Researcher: The target is a DUF2267 domain-containing protein from Corynebacterium: MSELSDILTKDGTREPVVSDLAESTENSVNNLSGLSGKAIKTAFSGAVKARLNLVKDMTDRLLPHLADRLNPYWQAYQNGKPEGGFGKYLETRSDEVTKDLADLSDERMESIKNSGAQKIYNTFRGKLEGIVEKGLPDLGDIIEKHAS

The starting antibody Fv, numbered sequentially along each chain, is: VH: EVQLVESGGGLVQPGGSLRLSCAASGFTLSDYFMNWVRQAPGKGLEWVGEIFKTFRPYTTHYAESVKGRFTISRDDSKNSLYLQMNSLKTEDTAVYYCARDLMPQNPELLGLDLVDPWGQGTTVTVSS VL: DIVMTQTPLSLSVTPGQPASISCKSSQSLINILGKDSLNWVLQKPGQSPQRLIYEASKRLSGVPDRFSGSGSGTDFTLKISRVEAEDVGVYYCMQEYGPSTFGQGTKLEIK

Modeller: All structures and binding effects here are computed rather than measured.

Researcher: Heavy Phe33 rests against target Lys119, and heavy Phe55 against target Asp106. How does heavy Phe33Leu + Phe55Met change binding?

Modeller: It is predicted to erode binding severely, so the start remains the working design. No reliable pose emerges. Losing aromatic surface may matter, but neither substitution can be blamed alone.

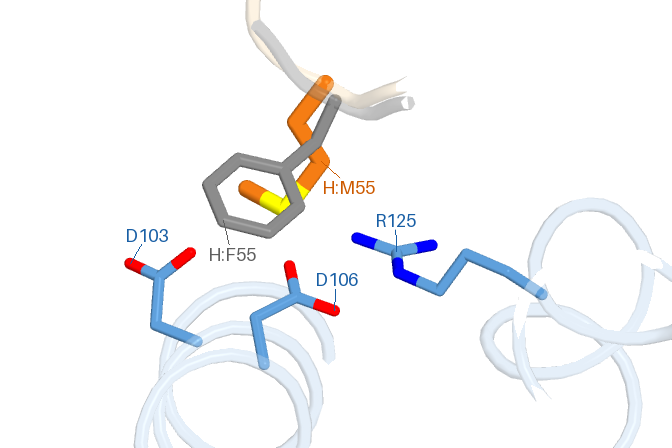
Heavy Phe55Met overlaid on the earlier pose near target Asp103, Asp106 and Arg125, with the old side chain gray, the new orange and target residues blue. Each close-up shows one of several predicted models, with close polar atoms joined by dashes; a bond that most other predictions lack is treated as absent in the text.

Researcher: Light Gly98 grazes target Lys119, while light Ser100 has no steady contact. Is heavy Phe33Trp + Phe55Pro with light Gly98Asp + Ser100Tyr a stronger binder or a weaker one?

Modeller: A stronger one, by prediction, and all four carry forward. Light Asp98 meets target Asn114 and hydrogen-bonds to the backbone of target Ser115, a residue heavy Glu50 now bonds to as well. Heavy Trp33 stays against target Lys119, heavy Pro55 brushes target Asn122, and light Tyr100 has no stable partner. The new polar contacts may help, though no substitution is isolated.

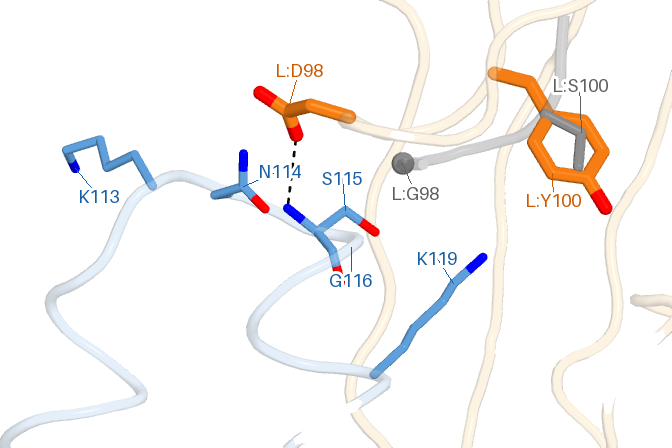
Light Gly98Asp + Ser100Tyr near target Asn114, Ser115 and Lys119.

Researcher: Heavy Lys53 skims target Asn122, and light Leu33 sits against target Ala43 and Ile120. How does heavy Lys53Arg + light Leu33Phe affect recognition?

Modeller: Predicted recognition suffers badly, and both are dropped. The binder cannot be placed with confidence. A ring may crowd the hydrophobic patch that leucine fits, though the arginine could also contribute.

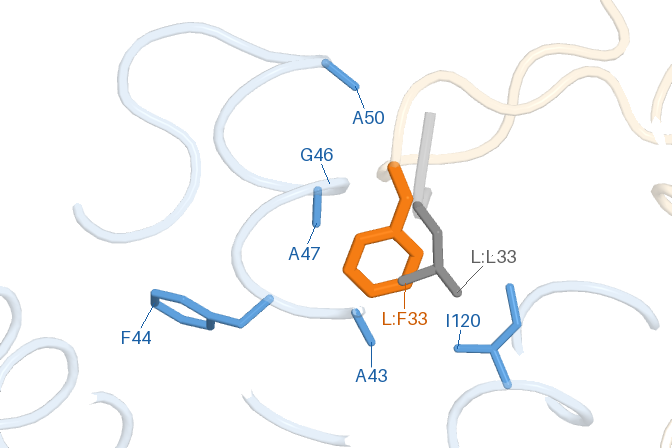
Light Leu33Phe overlaid on the earlier pose near target Ala43, Ala47 and Ile120.

Researcher: Light Asn31 contacts target Ile120, and light Asp98 engages target Asn114 and Ser115. Would light Asn31His + Asp98Leu mature affinity?

Modeller: No, computed affinity falls sharply, so the working design stands. There is no dependable pose. Leucine cannot make aspartate's side-chain hydrogen bond, a plausible cost, but the histidine's share is unknown.

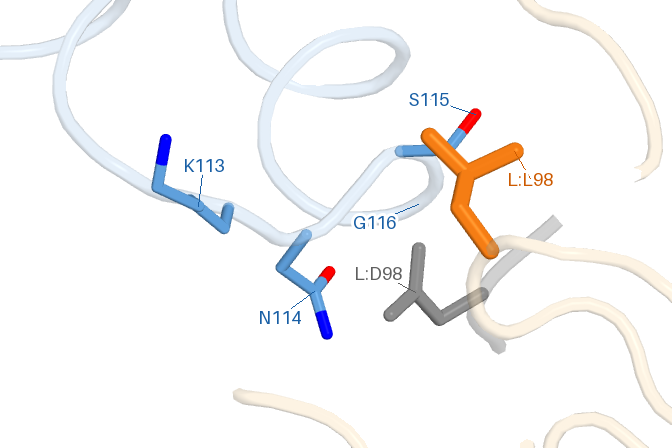
Light Asp98Leu overlaid on the earlier pose near target Asn114 and Ser115.

Researcher: Light Tyr97 lies against target Asn114 and forms a backbone-to-backbone hydrogen bond with target Gly116. What happens with light Tyr97Asn?

Modeller: Binding is expected to deteriorate greatly, so tyrosine stays. The pose becomes uncertain. Asparagine could make the same backbone bond, which suggests the ring matters, perhaps by packing or by supporting CDR-L3.

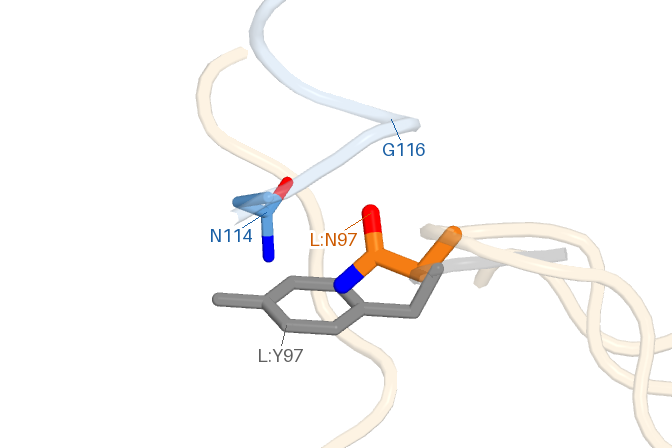
Light Tyr97Asn overlaid on the earlier pose near target Asn114 and Gly116.

Researcher: Heavy Pro57, in CDR-H2, has no lasting target contact. Is heavy Pro57Gly better, worse or the same for binding?

Modeller: Better in the predictions, and it joins the working design. Glycine has no steady contact either, but heavy Pro55 now settles against target Asp106. A more flexible backbone may let the loop seat more closely.

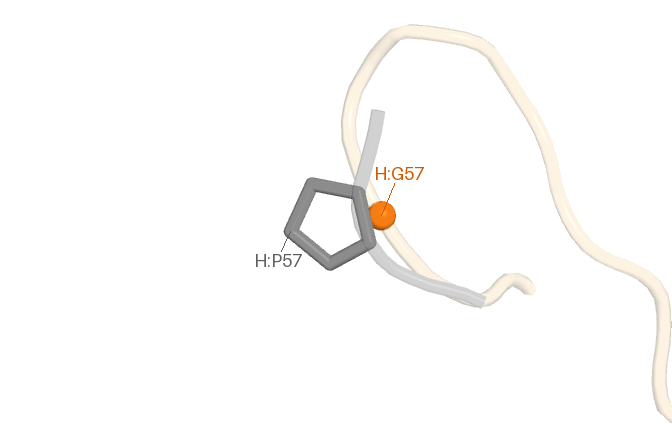
Heavy Pro57Gly, with no target residue near enough to draw.

Researcher: Light Leu33 still contacts target Ala43 and Ile120. How does light Leu33Trp change binding?

Modeller: It erodes modelled binding severely, and leucine is retained. No convincing pose appears. This trial isolates the position, and the likely reading, consistent with the phenylalanine variant, is that a large ring does not fit against these target helices.

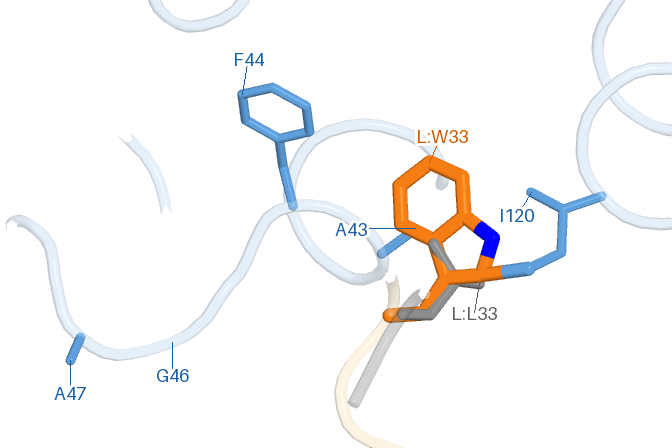
Light Leu33Trp near target Ala43, Phe44, Ala47 and Ile120.

Researcher: Neighbouring light Gly34 only brushes target Gly46 and Ala50. Does light Gly34Trp make a stronger or weaker binder?

Modeller: A much weaker one, as computed, so glycine stays. Tryptophan hydrogen-bonds to the target Gly46 backbone and covers target Gly46, Ala50 and Leu54. However, heavy Pro107 loses target Lys127, and light Ile32 loses target Ala117. The bulk may win local contacts by shifting the rest of the interface.

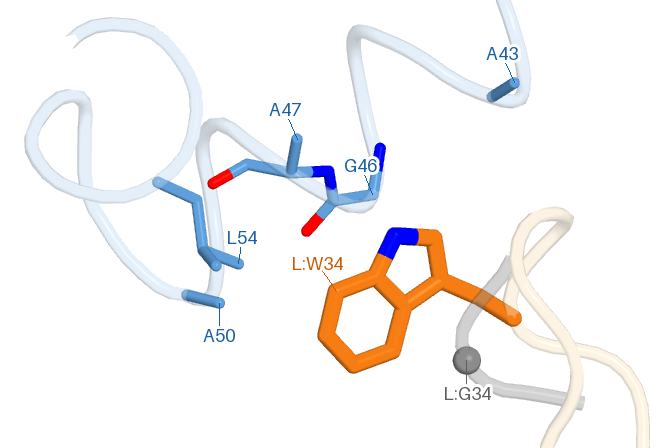
Light Gly34Trp near target Gly46, Ala50 and Leu54.

Researcher: Heavy Pro107, in CDR-H3, nestles among target Ser36, Phe124 and Lys127. What does heavy Pro107Thr do to recognition?

Modeller: Recognition is predicted to suffer, so proline remains. Threonine contacts target Thr123 and Phe124 but gives up the serine and lysine. Proline's rigid ring probably shapes the loop to this surface.

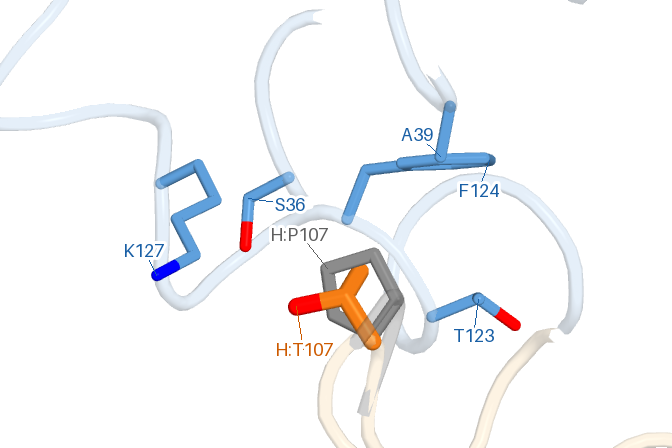
Heavy Pro107Thr near target Ser36, Thr123, Phe124 and Lys127.

Researcher: Light Pro99 makes glancing contact with target Ser115. Would light Pro99Leu count as affinity-maturing?

Modeller: Yes, predicted affinity rises, and it carries forward. The leucine's backbone hydrogen-bonds to target Ser115, while heavy Glu50 loses its bond there and light Tyr100 gains one to target Lys119. Proline lacks a backbone amide hydrogen, so the benefit may come from supplying that donor.

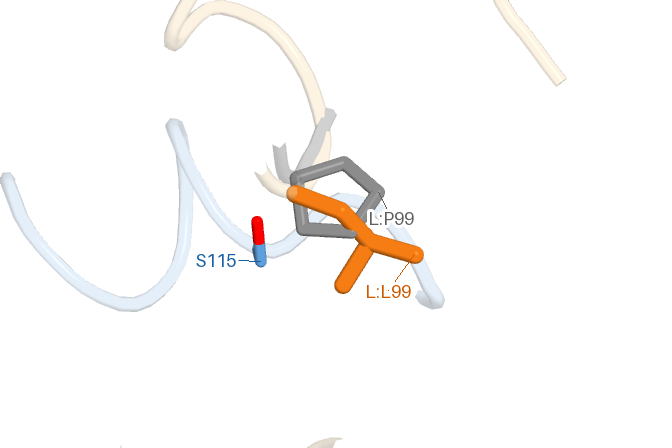
Light Pro99Leu near target Ser115.

Researcher: Heavy Leu110 leans on target Thr123 and Phe124. What happens to binding with heavy Leu110Pro?

Modeller: It is expected to deteriorate, so leucine is kept. Proline holds no steady contact, and heavy Arg56 loses its salt bridge to target Glu107. Heavy Pro107 also parts from target Lys127, and light Ile32 from target Ala117. Lost hydrophobic packing and a constrained backbone may both unsettle the fit.

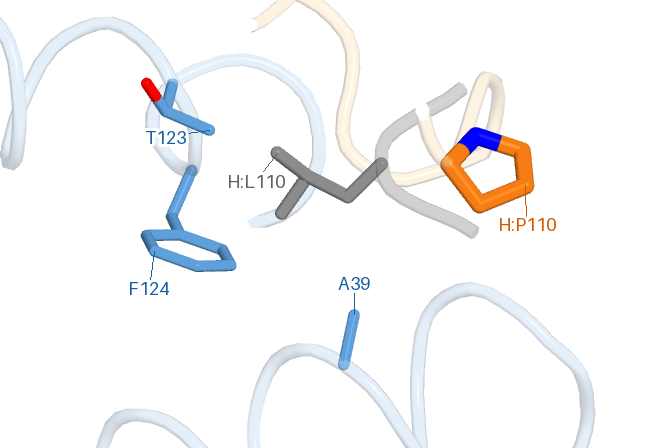
Heavy Leu110Pro near target Ala39, Thr123 and Phe124.

Researcher: Light Tyr100 hydrogen-bonds to target Lys119. Is light Tyr100Gln better, worse or the same?

Modeller: About the same for predicted binding, and the working design keeps tyrosine. The hydrogen bond disappears, as does the bridge from heavy Arg56 to target Glu107, suggesting that neither is essential.

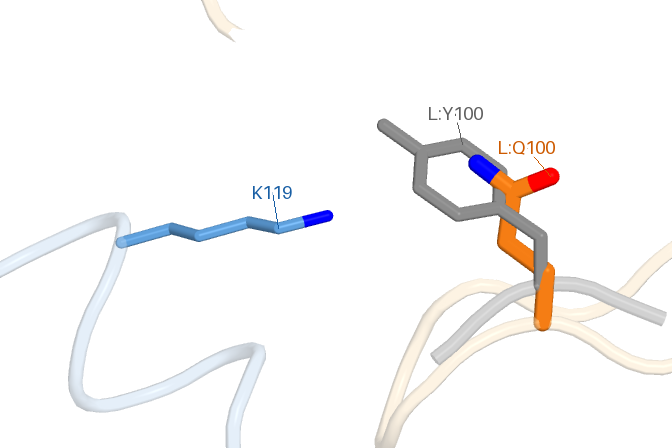
Light Tyr100Gln near target Lys119.

Researcher: Heavy Trp33 lies against target Lys119. How does heavy Trp33Glu change binding?

Modeller: It leaves computed binding about as is, so tryptophan stays. Glutamate still touches the lysine, without a salt bridge. The heavy Lys53 backbone gains a hydrogen bond to target Asn122, while light Tyr100 loses its bond to target Lys119. An aromatic ring appears optional here.

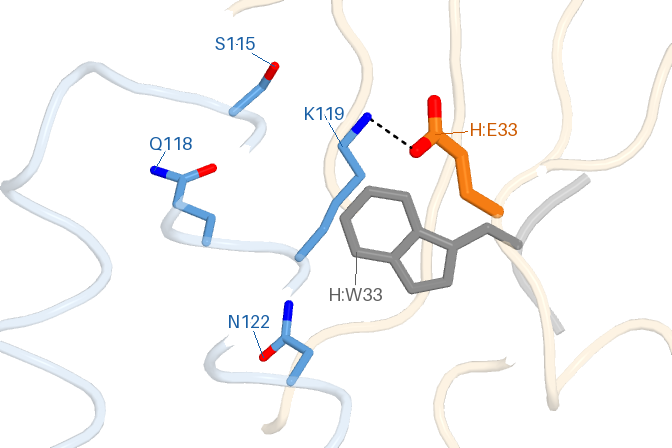
Heavy Trp33Glu near target Gln118, Lys119 and Asn122.

Researcher: Heavy Glu50 forms a salt bridge with target Lys119, which heavy Trp33 also touches. Heavy Arg56 pairs with target Glu107 and Glu110, and light Leu33 covers target Ala43 and Ile120. Is heavy Trp33Gln + Glu50Tyr + Arg56Lys with light Leu33Glu stronger or weaker?

Modeller: Far weaker by prediction, and none is kept. No trustworthy pose results. Removing an acid beside lysine and putting a charge on a hydrophobic patch are both plausible costs, but the four effects cannot be separated.

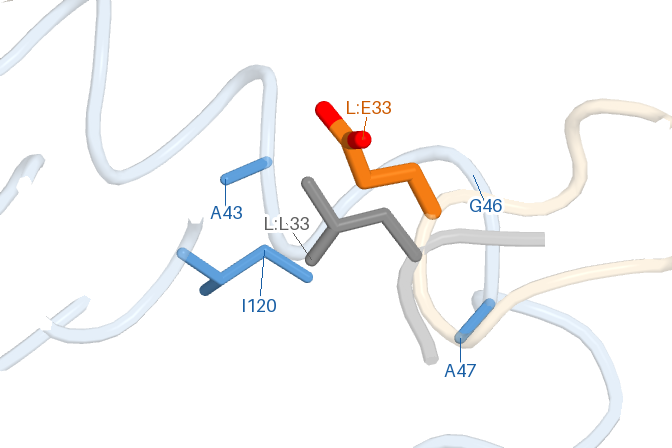
Light Leu33Glu near target Ala43, Ala47 and Ile120.

Researcher: Heavy Arg56 bridges those same glutamates, light Asp98 and Leu99 bond to target Ser115, and light Tyr100 to target Lys119. How does heavy Arg56Tyr with light Asp98Asn + Leu99Gln + Tyr100Phe affect recognition?

Modeller: Modelled recognition suffers greatly, and the set is dropped. Light Asn98 and Gln99 still bond to target Ser115, joined by heavy Glu50, and light Leu33 gains a backbone bond with target Ala47. Light Phe100 has no steady contact, and heavy Tyr56 touches target Asp106 and Glu110 without salt bridges. Losing the positive charge may outweigh the added hydrogen bonds, though this trial does not isolate it.

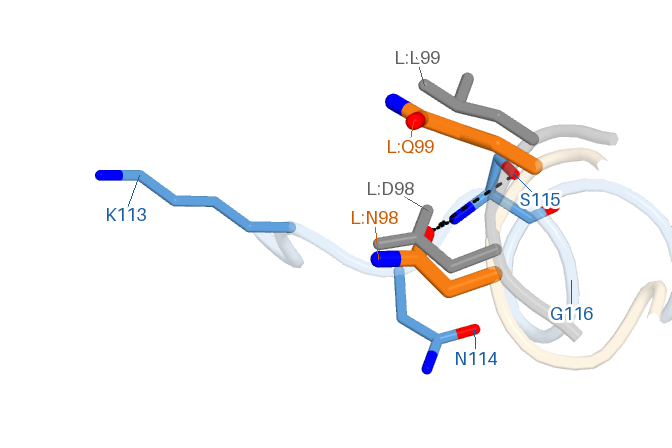
Light Asp98Asn + Leu99Gln near target Asn114, Ser115 and Gly116.

Researcher: Heavy Trp33 contacts target Lys119, while heavy Leu112 has no stable target partner. Would heavy Trp33Phe + Leu112Glu mature affinity?

Modeller: Yes, computed affinity improves, and both are kept. Phenylalanine maintains the lysine contact, and glutamate makes no steady one. Heavy Arg56 loses its bridge to target Glu107, and light Tyr100 its bond to target Lys119. The contacts do not explain the gain.

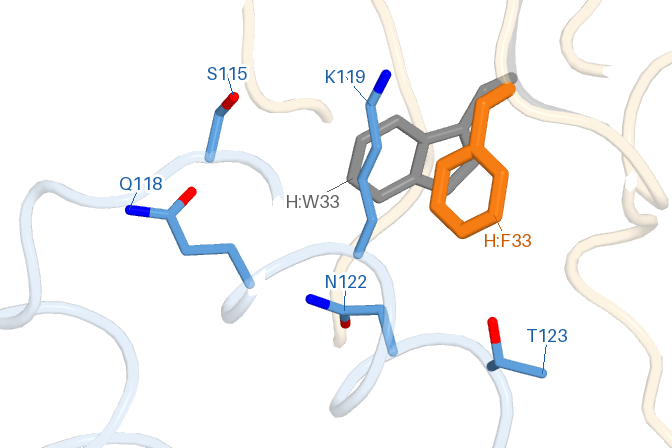
Heavy Trp33Phe near target Gln118, Lys119 and Asn122.

Researcher: Which design ranks best overall?

Modeller: That one, with a confidently modelled interface and far better predicted binding than the start. It carries heavy Phe55Pro + Pro57Gly + Leu112Glu and light Gly98Asp + Pro99Leu + Ser100Tyr, with heavy Phe33 restored: VH: EVQLVESGGGLVQPGGSLRLSCAASGFTLSDYFMNWVRQAPGKGLEWVGEIFKTPRGYTTHYAESVKGRFTISRDDSKNSLYLQMNSLKTEDTAVYYCARDLMPQNPELLGEDLVDPWGQGTTVTVSS VL: DIVMTQTPLSLSVTPGQPASISCKSSQSLINILGKDSLNWVLQKPGQSPQRLIYEASKRLSGVPDRFSGSGSGTDFTLKISRVEAEDVGVYYCMQEYDLYTFGQGTKLEIK

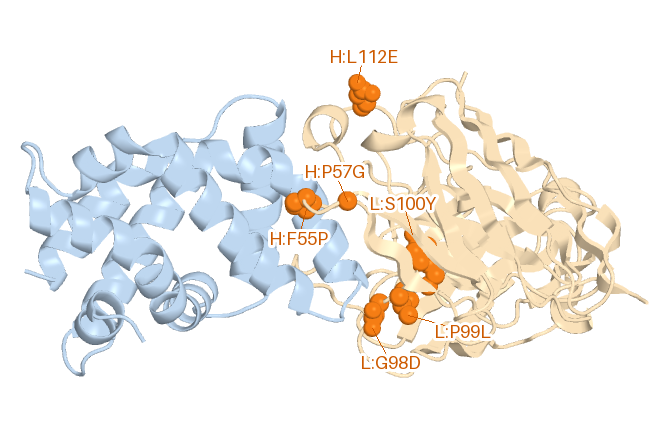
The whole final complex, with the target pale blue, the binder pale orange and side chains that differ from the start as orange spheres.

Researcher: What does this target want from a binder?

Modeller: The predictions favor complementary charges: heavy Glu50 and Asp101 around target Lys119, heavy Glu108 at target Lys127, and heavy Arg56 at target Glu110. Heavy Phe33 and Phe52 also flank target Lys119, though heavy position 33 tolerates glutamate.

They favor aliphatic side chains on the hydrophobic surfaces, with light Ile32 and Leu33 on target Ile120, and heavy Pro107 and Leu110 on target Phe124. Along target Asn114 to Gly116, they favor light Tyr97, a hydrogen-bonding side chain such as light Asp98, and a free backbone amide at light position 99. Glycine suits heavy position 57, probably through loop flexibility.

They argue against bulky rings at light positions 33 and 34, asparagine at light 97, threonine at heavy 107 and proline at heavy 110. Less certainly, since the evidence comes from combined substitutions, they disfavor adding charge at light 33 or removing it from heavy 50 and 56.